The target was a DUF1311 domain-containing protein from Providencia, possibly a single domain of it. Its site was a largely helical surface that mixed aliphatic side chains with charged and polar ones.

Target sequence: MNINNMKKTMPIIFTTLLLSYSSMLFAANGNIANSLAQCYQEIGDNPRTQIADCLKVKLVVAEKNMNESLLKARESLAAVDSSATKPALESLATSQKDFIVYRNSECQRQSDTLLGGSGAGDIYLACQIEQTEMRTKTLQEK

Starting binder, a 66-residue miniprotein: QDIPEKVKEAFEEVAEFIENGDPADFGDEDVDQLLSILKDLAKDYGLEEEYEEVEEAFEDFKEENR

The predicted pose of the binder on its target:
Amino acid sequence: MNINNMKKTMPIIFTTLLLSYSSMLFAANGNIANSLAQCYQEIGDNPRTQIADCLKVKLVVAEKNMNESLLKARESLAAVDSSATKPALESLATSQKDFIVYRNSECQRQSDTLLGGSGAGDIYLACQIEQTEMRTKTLQEK
Amino acid sequence: QDIPEKVKEAFEEVAEFIENGDPADFGDEDVDQLLSILKDLAKDYGLEEEYEEVEEAFEDFKEENR
């Protein structure tokens, strides 16, 4: 039984399956690997010092997107004339502050696992991107 | 894929967000991190004047919403 409609055919299919298998496994391991891999791809032949700049740009975009979602969440709450609106706005603000503290400490923890090795700063930035993008989705879900 | 162009676009996106959004939803620590990142990018790509404009816009907005 072949889920991908791949029958027992020539070695070409086996080679393709091997390459697809490797890519799927690494892509499934999370957004941190995704943004770092994206930046390696995007810089191509440019100096490797541009990896950090590529990650910084992605983080700025992720930060902007998170804050746009936060603004929309605040606007939705503020549009309701309810005695519950003010407490809800306060809990949103508290939750956001706590998220920032968590994000920064967790990304520092991940970076520290490299024990000062090269790429620690890139791991920090990639972690920041992933956490921020996840937060954006959470904010959009209400 | 052109990093200098993407850096310039990032500055424009932040400036547009400040003008149209509510940076008061940022915590002071998050604003400081964002500005530090933009400052590093500006230094690398000769955009110090653009950085100063963004920094000033954040300070003006914070003062008005204090």

No binder here was made or tested; all structures and binding effects were computed. Each mutant carried one substitution in the binder and was compared with the incumbent, the best design up to that point.

Ala10Ile enlarged a residue in the binder's first helix that rested on the target's Val60. The predicted interface was about as stable as before. Isoleucine reached the target's Val57 as well, but the wider hydrophobic contact earned it no place in the incumbent.

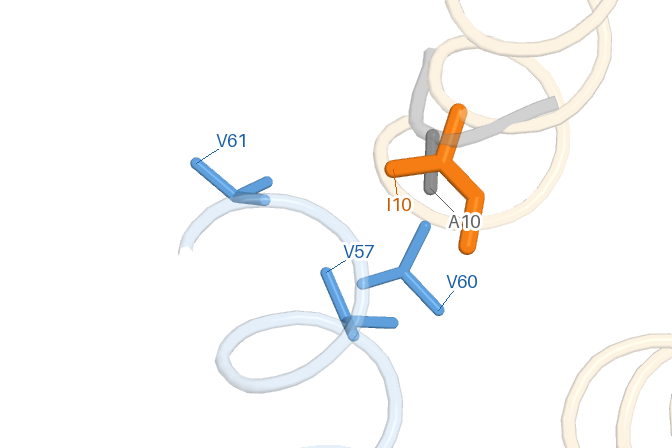
Ala10Ile near the target's Val57, Val60 and Val61, with the old side chain gray, the new one orange and target residues blue. The close-ups each come from a single predicted structure, whose polar contacts are dashed; the description keeps to bonds found in a majority of the models.

Gln33Glu charged a second-helix residue that hydrogen-bonded to the target's Glu63 and Gln128. Taken on its own, it appeared in the model to disfavor binding. Glutamate kept the Gln128 bond and formed a salt bridge with the target's Arg103, but repulsion from Glu63 probably outweighed that.

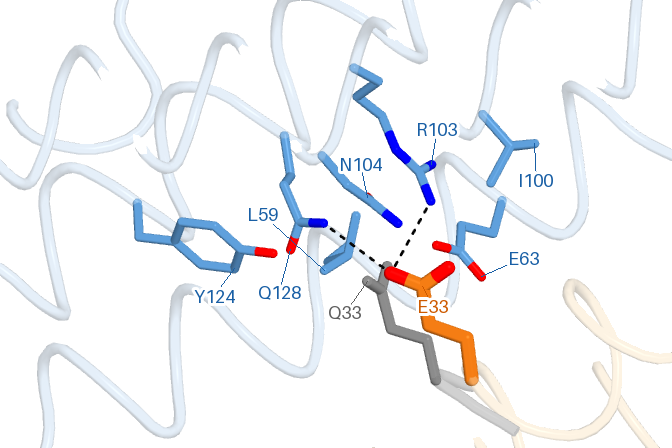
Gln33Glu among the target's Glu63, Arg103 and Gln128.

Tyr45Leu replaced a second-helix tyrosine that both lay against the target's Asp53 and hydrogen-bonded to it. I read the prediction as a large loss for binding. The mutant could not be placed reliably on the target, perhaps because leucine has no hydrogen-bond donor to offer a carboxylate.

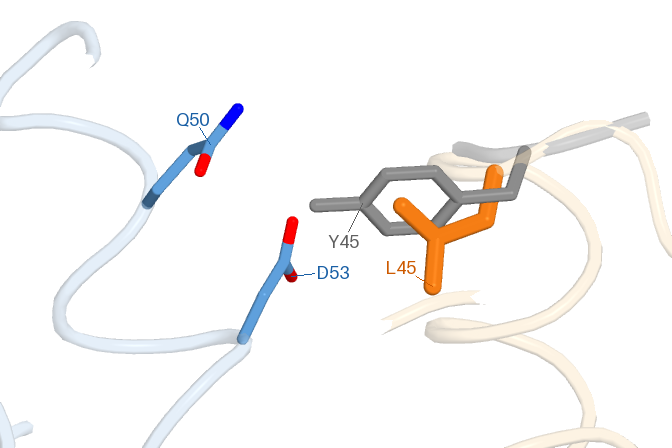
Tyr45Leu beside the target's Gln50 and Asp53.

Ala10Leu put another larger side chain in place of the alanine on the target's Val60. The computed outcome was no real change in binding, and alanine stayed. Leucine, like isoleucine, added contact with the target's Val57, suggesting spare room but little reward for filling it.

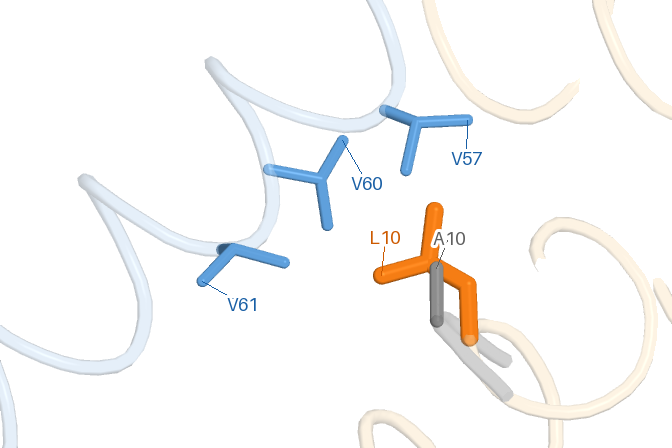
Ala10Leu near the target's Val57, Val60 and Val61.

Phe26Asn removed a ring in the binder's loop that leaned on the target's Asn67. When it was introduced, predicted binding weakened. Asparagine found no lasting partner, and the binder's Asp30 lost its salt bridge to the target's Arg103. The small amide was probably a poor stand-in for the ring's packing surface.

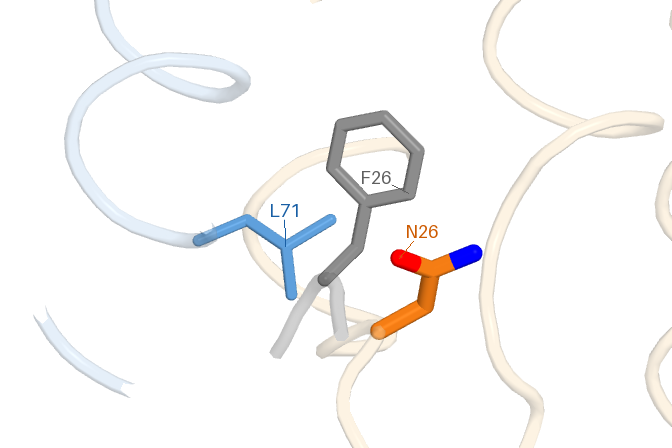
Phe26Asn near the target's Leu71, with the old binder overlaid on the new pose.

Gly21Ala added a methyl group to a loop position that had no persistent contact with the target. The modelled interface was more stable, and this mutant became the incumbent. Alanine only grazed the target's Leu71, but the binder's Phe17, Asp25 and Phe26 all settled against that leucine. The binder's Asp30 also moved away from the target's Glu63 and Arg103. Since alanine restricts the backbone more than glycine does, a steadier loop was a plausible cause.

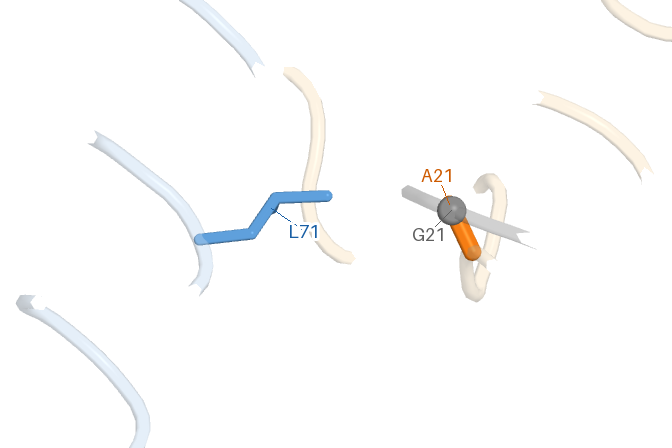
Gly21Ala beside the target's Leu71.

Leu34Gln made polar a second-helix residue that packed against the target's Glu63 and Lys64. In this background it appeared to disfavor modelled binding. Glutamine merely brushed the target's Val60 and Glu63, while the binder's Asp30 returned to the vicinity of Glu63 and Arg103. Packing seemed to have been given up with no hydrogen bond in exchange.

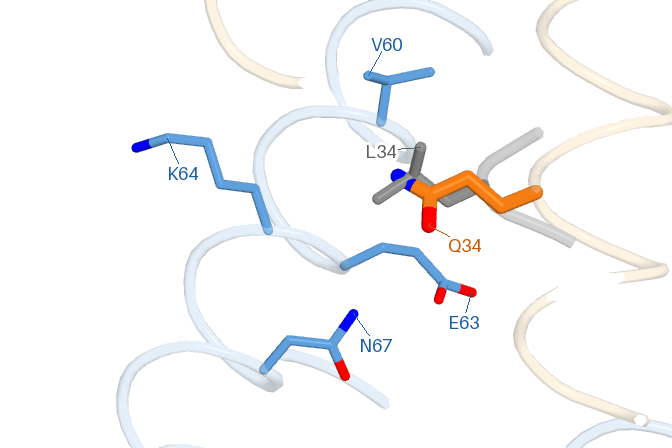
Leu34Gln among the target's Val60, Glu63, Lys64 and Asn67.

Tyr45Ile exchanged the tyrosine bonded to the target's Asp53 for a branched aliphatic residue. The prediction amounted to a heavy loss for binding. Isoleucine held no contact with the target, and the salt bridge from the binder's Asp25 to the target's Arg74 also disappeared. As with leucine, the missing donor was a likely reason.

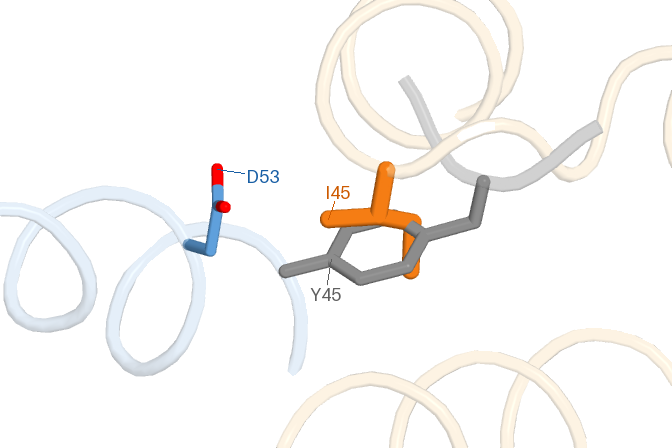
Tyr45Ile beside the target's Asp53.

Phe17Val shrank a first-helix residue that spread across the target's Lys64, Asn67, Glu68 and Leu71. The predicted outcome was a large loss of binding. Valine reached only Lys64 and Asn67, and the binder's Asp25 and Phe26 left Leu71. A new salt bridge from the binder's Asp22 to the target's Arg74 apparently could not replace the ring's broad coverage.

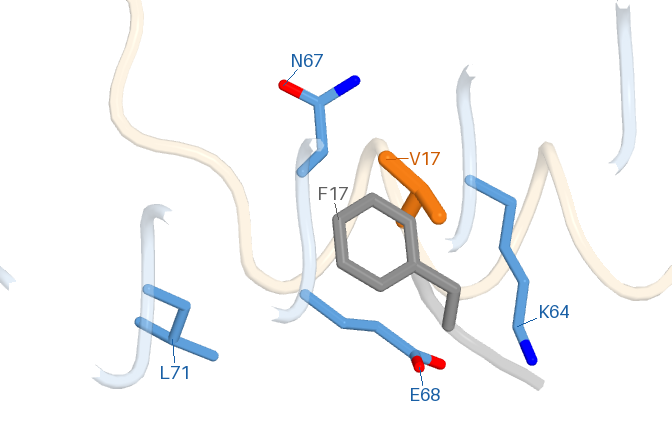
Phe17Val facing the target's Lys64, Asn67, Glu68 and Leu71.

Leu41Met altered a second-helix residue seated against the target's Asp53, Lys56 and Val57. With it in the incumbent, computed binding weakened sharply. Methionine made only glancing contact with the target's Val57 and Val60, and the distant packing on Leu71 was lost too. Leucine's shape, beyond its hydrophobicity, seemed to matter here.

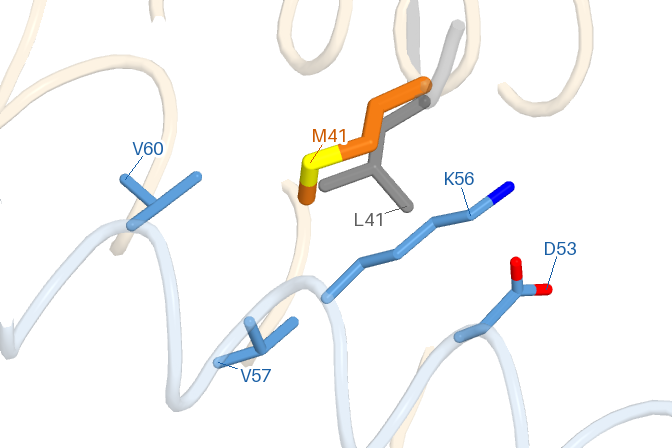
Leu41Met among the target's Asp53, Lys56, Val57 and Val60.

Glu29Arg reversed the charge of a second-helix residue that only skimmed the target's Lys97 and Ile100. The predicted interface was far less stable. Arginine kept no target contact, and the binder's Phe17 slipped off the target's Glu68 and Leu71. Repulsion from Lys97 may have contributed, though so faint an original contact did not explain the size of the loss.

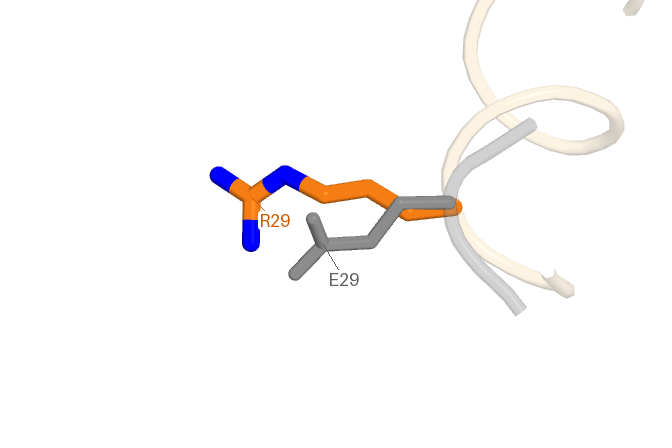
Glu29Arg, with the old binder overlaid on the new pose and no target residue near enough to draw.

Gln1Met changed the binder's first residue, which lay on the target's Glu42 and shared a backbone-to-backbone hydrogen bond with it. By itself, it appeared to disfavor predicted binding strongly. Methionine kept both interactions and added the target's Cys54, while far away the binder's Phe17 and Phe26 left the target's Leu71. The local contacts did not account for this result.

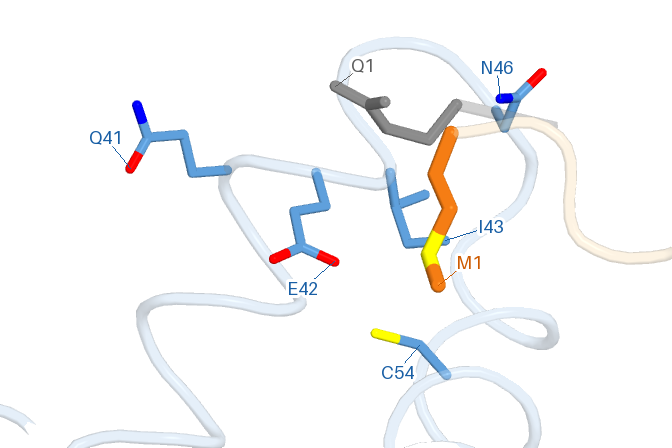
Gln1Met near the target's Glu42, Asn46 and Cys54.

Leu38Lys put a charge on a second-helix residue that packed against the target's Val60. As I read the model, it was a severe loss for binding. No dependable bound arrangement emerged. Burying lysine against valine would be costly, and might also have disturbed the binder's own helix packing.

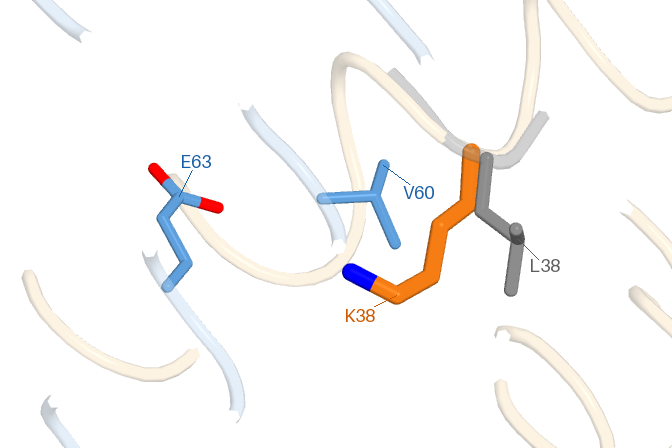
Leu38Lys near the target's Val60 and Glu63.

Tyr45Asn offered a short amide in place of the tyrosine on the target's Asp53. The computed outcome was a loss of binding, though a milder one than with leucine or isoleucine. The binder shifted, and asparagine kept a hydrogen bond to Asp53 without packing on it. Together, these mutants suggested that both the donor and the ring contributed.

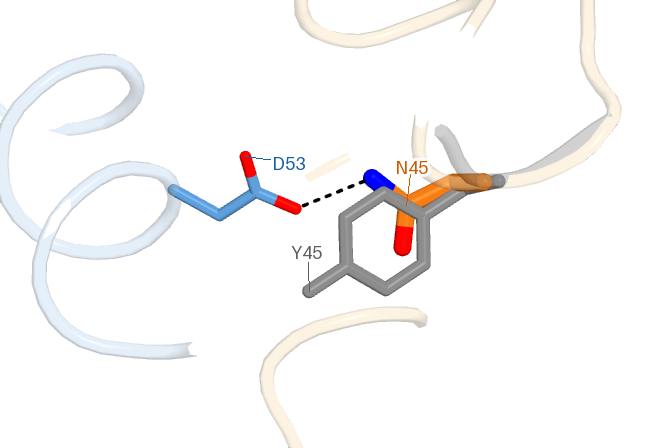
Tyr45Asn beside the target's Asp53, with the old binder overlaid on the new pose.

Asp30Phe replaced a second-helix acid whose contact in the incumbent was a backbone hydrogen bond to the target's Asn67. When it was introduced, predicted binding improved, and the mutant became the incumbent. The binder repositioned, with the new ring against the target's Glu63 and Ile100 and the binder's Glu16 in a salt bridge with the target's Lys64. Trading a charge near Glu63 for nonpolar packing probably helped. The binder's Phe17 and Asp25 left the target's Leu71, so those contacts were not indispensable.

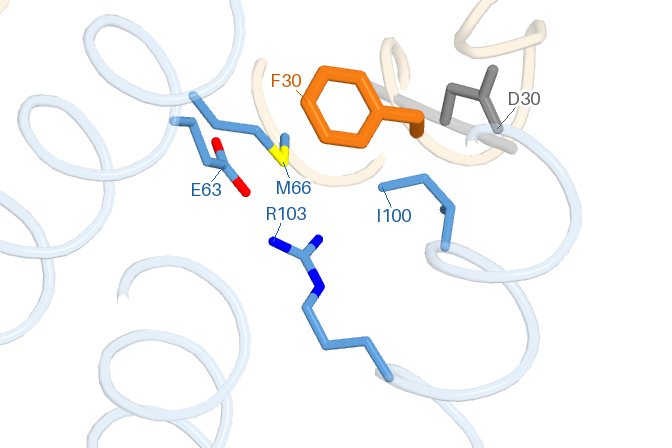
Asp30Phe among the target's Glu63, Met66, Ile100 and Arg103, with the old binder overlaid on the new pose.

Glu29Asn neutralized a glutamate that now only grazed the target's Asn104. The modelled interface was less stable. Asparagine had no regular partner, and the contacts offered little explanation. With arginine also disfavored, the acid may have served through long-range electrostatics or by stabilizing the start of its helix.

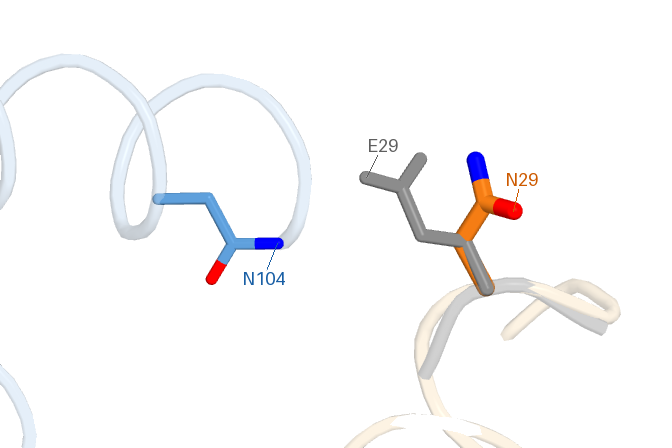
Glu29Asn near the target's Asn104.

Leu41Ile moved the branch point of the side chain lying on the target's Asp53, Lys56 and Val57. Alone, it appeared to disfavor computed binding heavily. Isoleucine kept Asp53 and Lys56 but missed Val57, and the binder's Ile3 came off the target's Cys54. As with methionine, a differently shaped hydrophobe seemed to fit poorly.

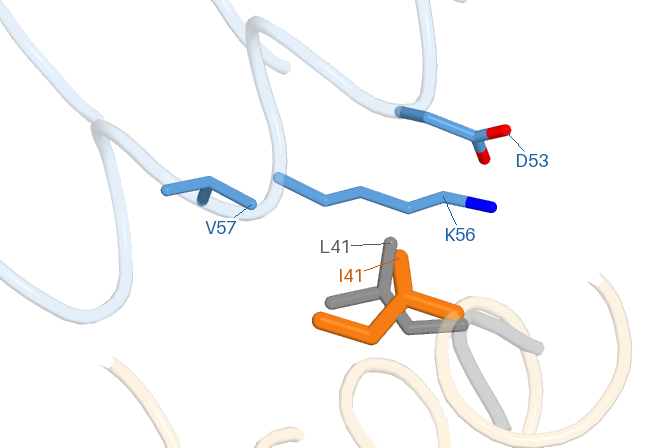
Leu41Ile among the target's Asp53, Lys56 and Val57.

Leu34Gln was tried again, now alongside Phe30, where the leucine made only light contact with the target's Val60 and Glu63. I read this prediction as a gain for binding, and it was carried forward. Glutamine hydrogen-bonded to Glu63, and the binder's Val14 came onto Val60, although its Leu41 lost the target's Val57. The two backgrounds differed only by Asp30Phe, which had presumably left leucine with little packing to lose and put an amide within reach of Glu63.

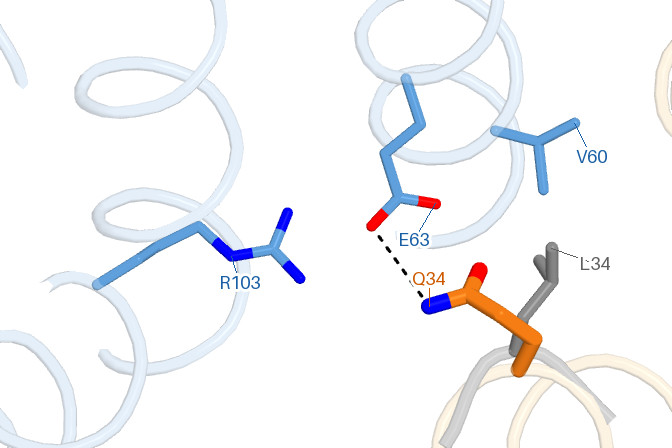
Leu34Gln near the target's Val60, Glu63 and Arg103.

The best design overall combined Gly21Ala, Asp30Phe and Leu34Gln. Its predicted binding was far better than the starting binder's, and its interface was modelled with confidence.

Final sequence: QDIPEKVKEAFEEVAEFIENADPADFGDEFVDQQLSILKDLAKDYGLEEEYEEVEEAFEDFKEENR

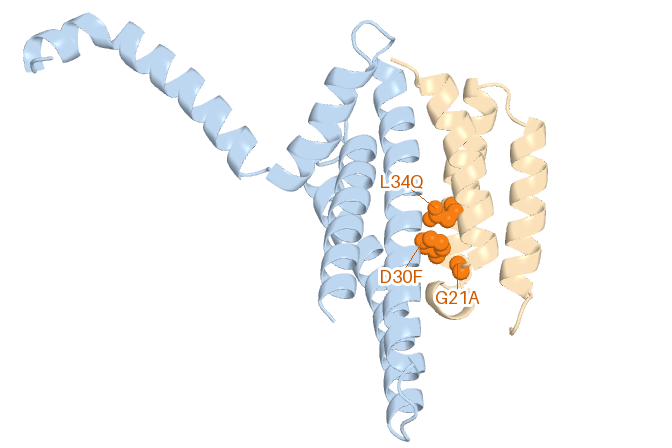
The final complex, with the target pale blue, the binder pale orange and the side chains changed from the start shown as orange spheres.

The predictions favored a binder anchored at several points along the target's helices. At the target's Asp53 and Lys56, they preferred tyrosine at binder position 45, supplying both a ring and a donor, and leucine at 41. Around the target's Val60, they favored leucine over lysine at 38, while alanine sufficed at 10. Phenylalanines at 17, 26 and 30 covered the target's Glu63, Asn67 and Ile100, and alanine was preferred to glycine at loop position 21. Glu63 was best met by neutral side chains: glutamine at 33, and at 34 once Phe30 was present. Salt bridges to the target's Lys56, Lys64 and Arg74 completed the final model, though those were not probed directly.

The predictions disfavored acids beside the target's Glu63, aliphatic residues at binder position 45, reshaping Leu41, and shrinking Phe17 or Phe26. They also favored keeping the binder's Gln1 and Glu29, for reasons the contacts left unclear.